Scientist: The target is the YhcH/YjgK/YiaL family protein from Terrabacteria group, and the binder is a nanobody. Residues are numbered sequentially along each chain.
Target sequence: MIIDKMDNILLYKSMVTNLEAGLNAIKQLEVFEEGKYTFEGGFYMIQKGETKSLEEGTFEAHRKYIDIQIVVDGSEEVAWSDIKDLTTVIEYDDTKDAERFEGDKSHNILVSKDMFYIAFPHDAHRATGHTKEKHSYTKIVMKLPVEA
Starting nanobody: QVQLVESGGGSVQAGGSLRLSCAASGTIRSIEAIGWFRQAPGKEREGVAALRIYGGGTYYADSVKGRFTVSLDNAKNTVYLQMNSLKPEDTALYYCAAAPSSEMSYFEASDYDYWGQGTQVTVSA

Modelled complex:
């Protein structure tokens, strides 16, 4: 899983199909209204919420889309694991593009304003968590296709 | 692993009110959102309201804004849909659904893993 500041995101351009198209689609945003937005090459969602204890919930991973999450305000903690180290609890569903897993959440990191992470198909993640106290977030969840 | 049971459906005259309940059981601590969907005869299932369990965000389709309110009772593990100022167009089979992912569009049925059996709402003119 890649975690970095937005100023560095173009370093990963060759690893992520349609990355520049996705960045152009969000470039003009001044107000972050919740919803789902499509563009030629992918889609993104804008989400606002409060975090949940990281120990609760399950990991997820995707097979059709690379998952790029950008924190635009506030913060969240994300747990990471390779899917090979986890136990499937909900089998992959083609219509959701998701498989869900249980396992160790000891690999986790705070993602703050102007940071992002990129989850490839082997990167299981449990987003929107906290290890200590609840906090709020506003984030973009961008889905870009895994190149066939 | 999550079971959802709807109740509170029935028949009402236009302008009336109904309160639907969605009782959740099982591995409910893994659920991030609850949505209400409806399907009228001969139509596609559509999202009408949703609630994010953490952070309290609520979302409504344009056709029900100002008339419907979704709420959560954590002590009872129950989500409610208060439907006021009901219209004949609101006649449908109403489903509650649960999503274990925060990466979702609230009105996209394919983003929800768990579904109830539905409760009928009939609004007469």
């Amino acid at each position: 899983m890649i975690i970095d500041k937005m100023d560095n995101i173009l370093l990963y351009k060759s690893m992520v199909t349609n990355l520049e198209a996705g960045l152009n689609a969000i470039k003009q945003l001044e107000v972050f209204e919740e919803g789902k937005y499509t563009f030629e090459g992918g889609f993104y969602m804008i989400q606002k919420g409060e975090t949940k204890s990281l120990e609760e919930g399950t990991f997820e991973a995707h097979r059709k889309y690379i998952d790029i999450q950008i924190v635009v305000d506030g913060s969240e903690e994300v747990a990471w694991s390779d899917i090979k180290d986890l136990t499937t609890v909900i089998e992959y569903d083609d219509t959701k593009d998701a498989e869900r897993f249980e396992g160790d959440k000891s690999h986790n990191i705070l993602v703050s304003k102007d940071m992002f992470y990129i989850a490839f198909p082997h990167d299981a993640h449990r987003a929107t968590g906290h290890t200590k106290e609840k906090h709020s977030y506003t984030k973009i969840v961008m889905k870009l296709p895994v190149e066939a | 692993q999550v079971q959802l049971v709807e109740s509170g459906g029935g028949s009402v005259q236009a302008g009336g009110s109904l309160r639907l309940s969605c009782a959740a059981s099982g591995t409910i601590r893994s659920i991030e959102a609850i949505g209400w969907f409806r399907q009228a005869p001969g139509k596609e299932r559509e999202g009408v309201a949703a609630l994010r369990i953490y952070g309290g965000g609520t979302y409504y389709a344009d056709s029900v804004k100002g008339r419907f309110t979704v709420s959560l009772d954590n002590a009872k593990n129950t989500v409610y849909l208060q439907m006021n100022s009901l219209k004949p167009e609101d006649t449908a089979l109403y489903y509650c659904a649960a999503a274990p992912s925060s990466e979702m569009s609230y009105f996209e049925a394919s983003d929800y893993d768990y579904w109830g059996q539905g409760t009928q709402v009939t609004v007469s003119a």

Colleague: Every structure here, and every verdict on binding, comes from computational prediction, not from measurement.

Scientist: The first candidate combines S30M, P100A and E103D. In the starting binder, S30 makes only slight contact with the target's K52 and G57. P100 bonds through its backbone to R100 and packs against it. E103 forms a salt bridge with K143, hydrogen-bonds to H62, Q69 and H125, and sits near the acids E60 and D67. Does the trio impair binding?

Colleague: Yes, binding is predicted to be impaired, so the starting binder remains the current lead. The model gives no reliable placement for the new side chains. D103 keeps the negative charge but is shorter, so it may reach fewer partners; the other two mutations could also contribute.

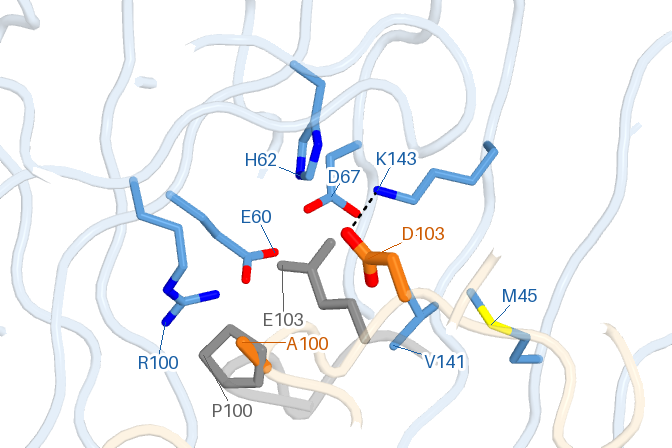
Close-up of E103D and P100A near target residues E60, H62, R100 and K143, with the old side chains in gray, the new ones in orange and the target in blue. Throughout, dashed lines are the polar contacts of just the one model drawn; the discussion ignores those that don't recur across predictions.

Scientist: Next, G55S alone. G55, in CDR2, only grazes the target's E50. Weaker or stronger?

Colleague: Much weaker, by prediction, and the lead is unchanged. The modelled pose is too uncertain to read contacts from, so nothing here explains the size of the drop.

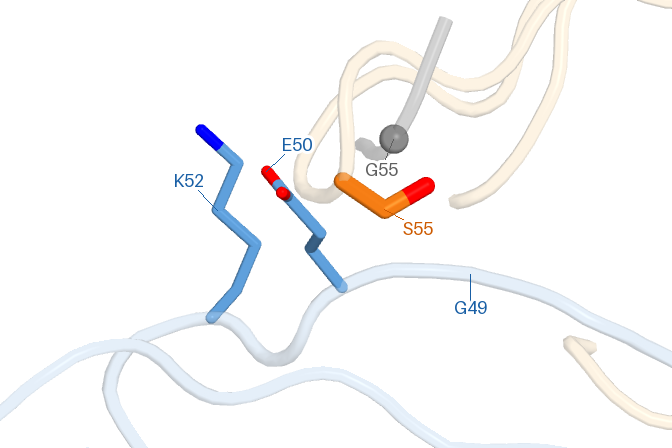
Close-up of G55S near target residues G49, E50 and K52.

Scientist: Now R29Y, E103F and S105F together. R29 pairs with the target's E56 and bonds through its backbone to K52, E103 has the polar network around K143, and S105 packs on K36. Is this variant predicted to be the better binder?

Colleague: No, it is predicted to be far worse, and it is dropped. No trustworthy pose emerges. One likely factor is that F103 is uncharged and cannot replace glutamate's salt bridge to K143, though the three mutations aren't separated.

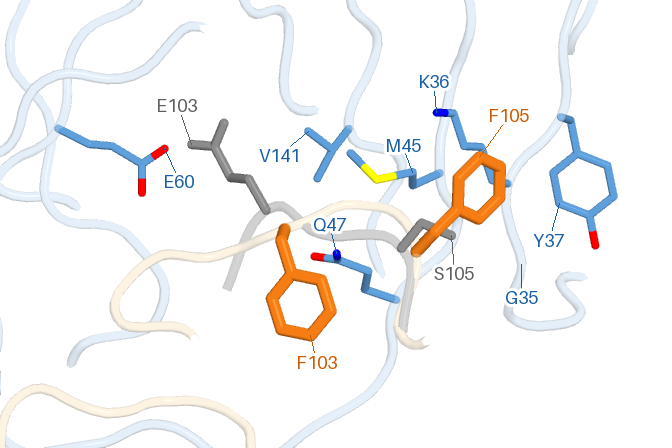
Close-up of E103F and S105F, laid onto the earlier design's pose, near target residues K36, M45, E60 and V141.

Scientist: The next candidate stays in CDR3: S101N, S105A and Y106F. S101 hydrogen-bonds to the target's E60, S105 packs on K36, and Y106 has slight contact with E34. Hypothetically, would these make the binder worse or better?

Colleague: Worse, according to the predictions, so the lead stands. The new contacts can't be read with confidence. S105A and Y106F each remove a hydroxyl, which may cost some polar character, but the blame can't be assigned.

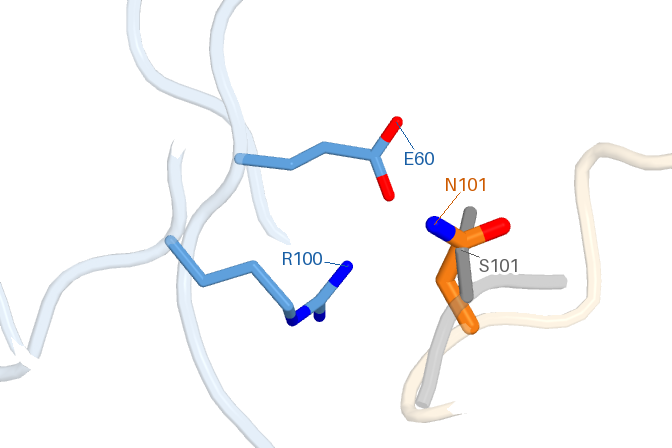
Close-up of S101N near target residues E60 and R100.

Scientist: Then G55D, E103H and Y114S. G55 is still beside E50, E103 still holds K143, and Y114 lightly touches the target's I90. Does this weaken the interaction?

Colleague: Yes, the predicted interaction weakens greatly, and none of the three is kept. The pose is unreliable again. Histidine lacks glutamate's full negative charge, so it is probably a poor partner for K143. D55 and S114 may matter too.

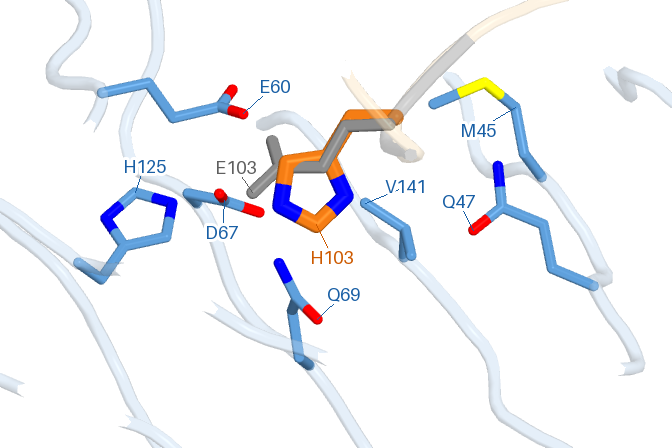
Close-up of E103H, laid onto the earlier design's pose, near target residues E60, D67, Q69 and H125.

Scientist: What about E103T, S110E and Y114F? The E103 and Y114 contacts are as before, and S110 packs on the target's T95. Is the binder likely to become stickier?

Colleague: No, it is likely to be much less sticky, and the lead doesn't move. With no dependable pose, the inference is limited: T103 is short and neutral, so it cannot form the salt bridge to K143.

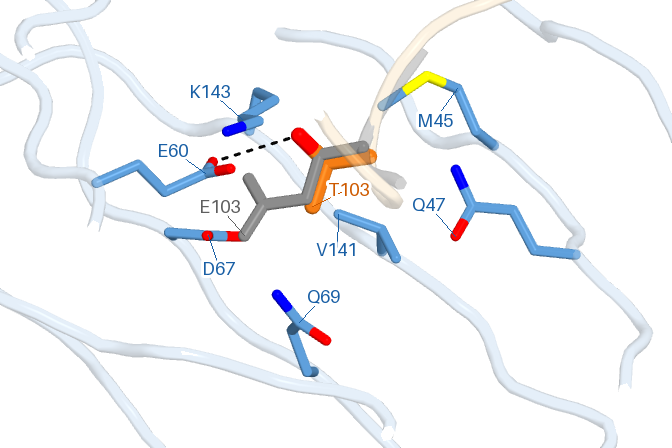
Close-up of E103T near target residues E60, D67, Q69 and K143.

Scientist: Another trio: R29K, P100L and S101K. R29 pairs with E56, P100 lies against R100, and S101 bonds to E60. Is binding impaired?

Colleague: No; binding is predicted to stay about the same, which isn't enough to replace the lead. This pose is readable. K29 keeps the backbone bond to K52 but loses the E56 salt bridge. L100 adds packing on I90, and K101 trades E60 for K96's backbone and packing on R100. Gains and losses may roughly cancel.

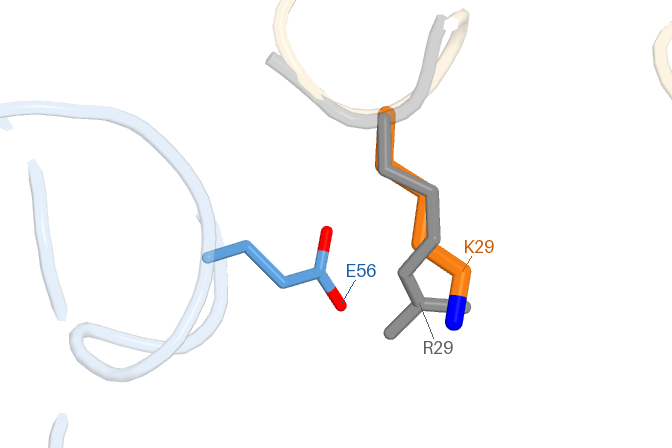
Close-up of R29K near target residue E56.

Scientist: A single mutation, then: M104I. M104 bonds through its backbone to the target's Q47. Weaker or stronger?

Colleague: Stronger, by prediction, so M104I is carried forward in the new lead. I104 makes the same backbone bond to Q47, and the listed contacts don't explain the gain.

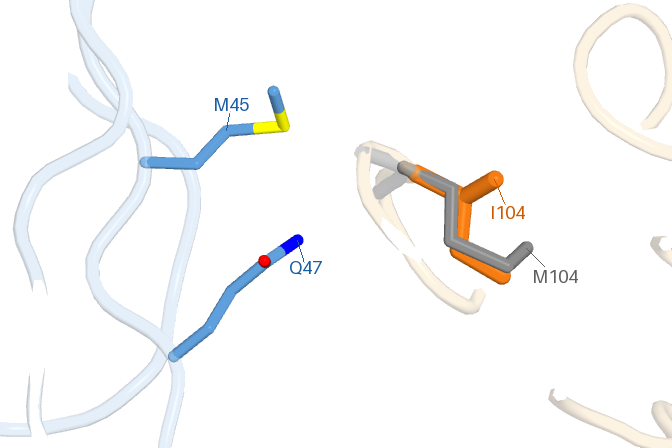
Close-up of M104I near target residues M45 and Q47.

Scientist: On that lead, the candidate is R52E, G55S and P100L. R52 hydrogen-bonds to K48's backbone and packs on G49, G55 barely meets E50, and P100 contacts R100. Is this the better binder?

Colleague: Yes, it is predicted to be better, and all three mutations join M104I in the current lead. The whole pose shifts. E52 forms a salt bridge with the target's K52, S55 packs on K52 and bonds through its backbone to K134, and L100 packs on I90 while keeping its backbone bond to R100. R29 now pairs with E102. Opposite charges at E52 and K52 plausibly help, but the credit belongs to the set.

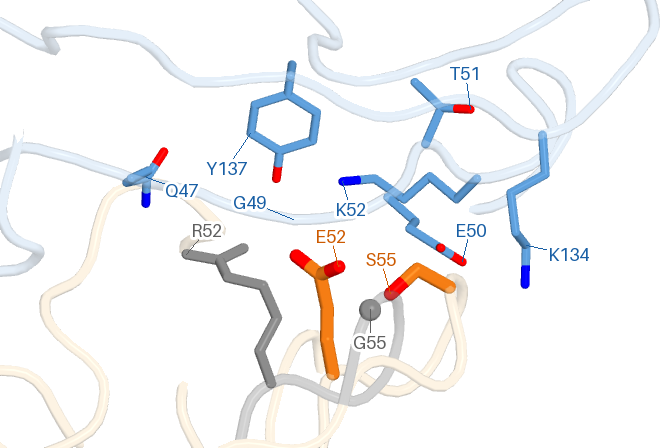
Close-up of R52E and G55S near target residues G49, E50, K52 and K134.

Scientist: Next come S102R, S105N and Y112N. In this lead S102 bonds to Q47 and E60, S105 lightly touches G35, K36 and M45, and Y112 brushes K96. Hypothetically, worse or better?

Colleague: Much worse, the predictions say, and the lead is kept. No clear pose is found. R102 brings a positive charge into a region that includes the target's K52, which may be unfavorable, but the other two changes confound this.

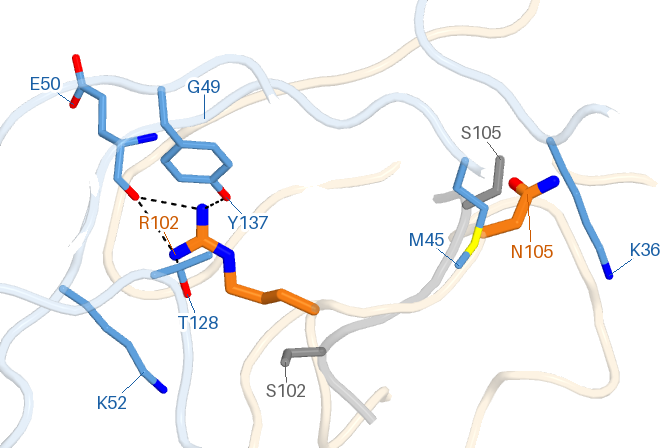
Close-up of S102R and S105N near target residues K36, M45, E50 and K52.

Scientist: Now S55A alone. S55 packs on the target's K52 and its backbone bonds to K134. Does the change weaken the interaction?

Colleague: Yes, the predicted interaction is far weaker, so S55 stays. A55 packs on E50 instead, and both earlier contacts disappear. R29 also loses its salt bridge with E102, while E32 gains one with K52. Losing serine's polar hydroxyl may contribute to this rearrangement.

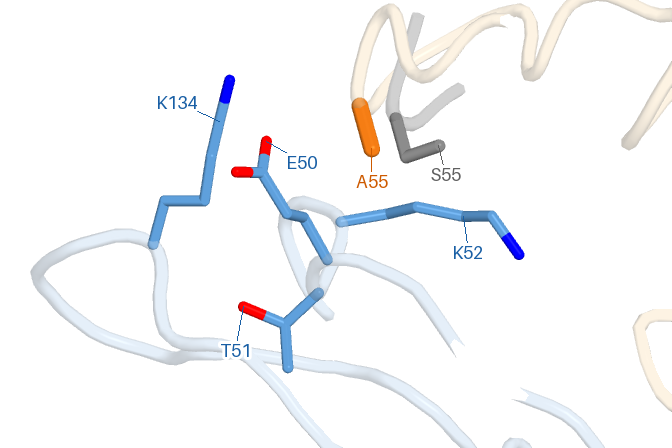
Close-up of S55A near target residues E50, T51, K52 and K134.

Scientist: E103S, with nothing else changed? E103 still bridges to K143 and bonds to H62, Q69 and H125. Is the binder likely to be stickier?

Colleague: No, it is likely far less sticky, and E103 is retained. The new pose is unclear, but this mutation stands alone, so the predicted loss belongs to position 103. Serine has neither the charge nor the length of glutamate.

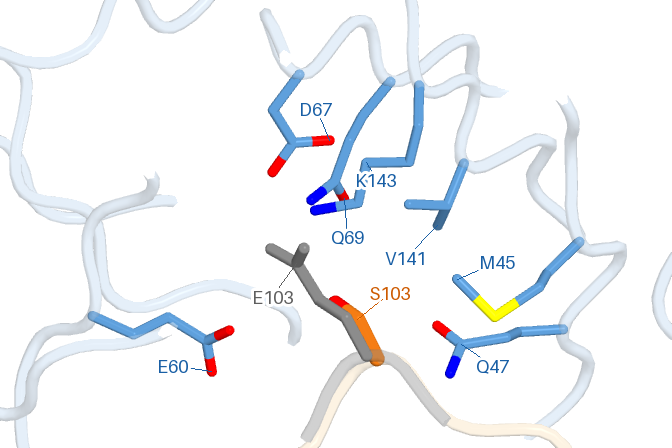
Close-up of E103S, laid onto the earlier design's pose, near target residues E60, D67, Q69 and K143.

Scientist: Then Y54D, L100Y and Y112R. Y54 packs on the target's K52, E56 and G57, L100 on I90, and Y112 skims K96. Is binding impaired?

Colleague: Yes, severely, by prediction, and the lead holds. The model offers no firm pose. R112 would put a positive charge near K96, a possible source of repulsion, but any of the three could be responsible.

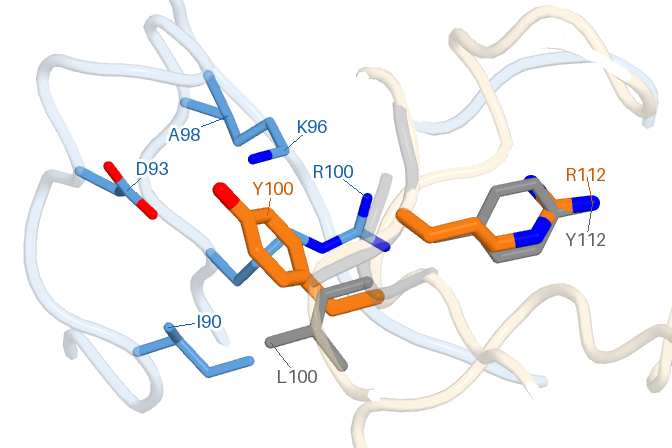
Close-up of L100Y and Y112R, laid onto the earlier design's pose, near target residues I90, K96 and R100.

Scientist: Next, E32Y, Y54G and E103T. E32 forms salt bridges with the target's R100 and R126, Y54 packs around K52, and E103 bridges to K143. Weaker or stronger?

Colleague: Far weaker, as predicted, so none is adopted. The pose can't be trusted. E32Y and E103T remove two negative charges that face basic target residues, which probably hurts, though Y54G may add to the loss.

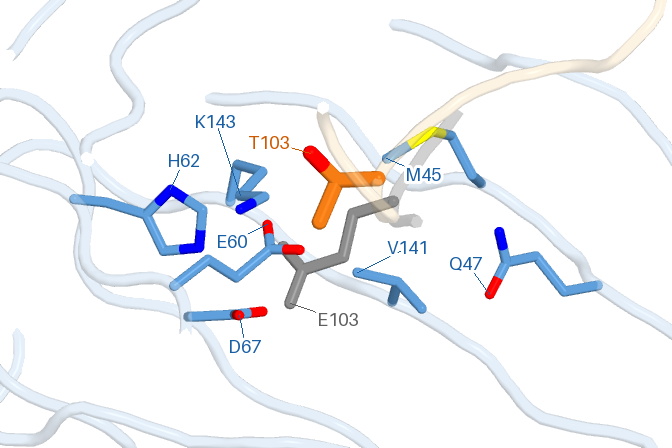
Close-up of E103T, laid onto the earlier design's pose, near target residues E60, H62, D67 and K143.

Scientist: And S30L, S102D and E108D? S30 packs on I90, S102 bonds to Q47 and E60, and E108 has no steady target contact. Is this variant the better binder?

Colleague: Yes, it is predicted to be better, and all three are carried forward. L30 still packs on I90. D102 forms salt bridges with the target's K52 and R126, despite sitting close to the acidic E60, and D108 pairs with K36. The new charge pairs are a reasonable explanation, but the three contributions aren't separated.

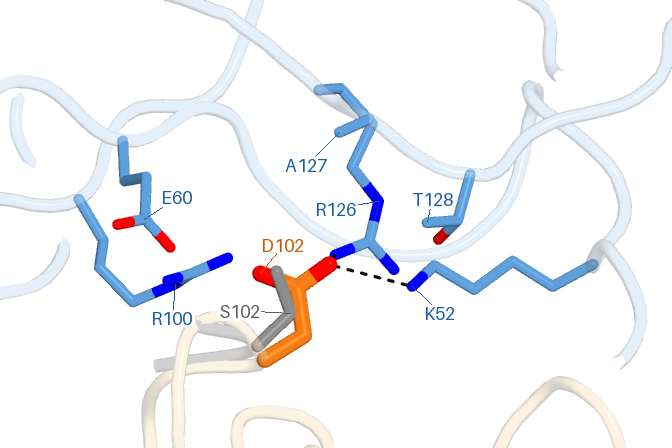
Close-up of S102D near target residues K52, E60, R100 and R126.

Scientist: So where does that leave the design?

Colleague: That last candidate is the best overall, and predicted to bind far better than the start. It carries S30L, R52E, G55S, P100L, S102D, M104I and E108D.
Final sequence: QVQLVESGGGSVQAGGSLRLSCAASGTIRLIEAIGWFRQAPGKEREGVAALEIYSGGTYYADSVKGRFTVSLDNAKNTVYLQMNSLKPEDTALYYCAAALSDEISYFDASDYDYWGQGTQVTVSA

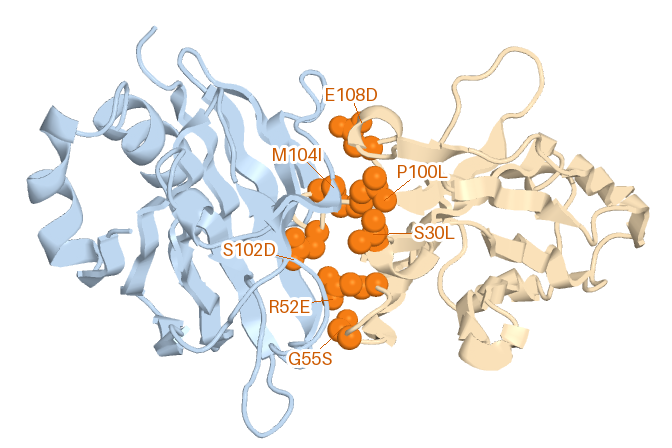
The whole final complex, with the target in pale blue, the binder in pale orange and the side chains that differ from the start as orange spheres.

Scientist: What does this target want from a binder?

Colleague: The predictions favor acids facing its basic patches. The clearest case is E103, beside K143, H62, Q69 and H125. Serine alone there is predicted to be far worse, and aspartate, phenylalanine, histidine and threonine all appear in losing sets. Keep both the charge and the length.

Scientist: And around it?

Colleague: Position 102 seems to suit an acid near K52 and R126; arginine there came in a losing set. E32 faces R100 and R126, while D108 and D113 pair with K36 and K96. At 100, leucine packs on I90 and appears in the winning set, whereas alanine and tyrosine appear only in losing ones. L30 also packs on I90, and Y54 offers an aromatic surface to K52, E56 and G57. Those readings are tentative, because the mutations came in groups.

Scientist: Positions 55 and 104?

Colleague: Isoleucine at 104 is favored on its own, for reasons the contacts don't show. Serine at 55 depends on context: it is predicted to hurt the starting binder, yet it belongs to a winning set, and replacing it with alanine there is costly. So avoid trimming E103, be wary of added positive charge near K52 and K96, and retest position 55 whenever its surroundings change.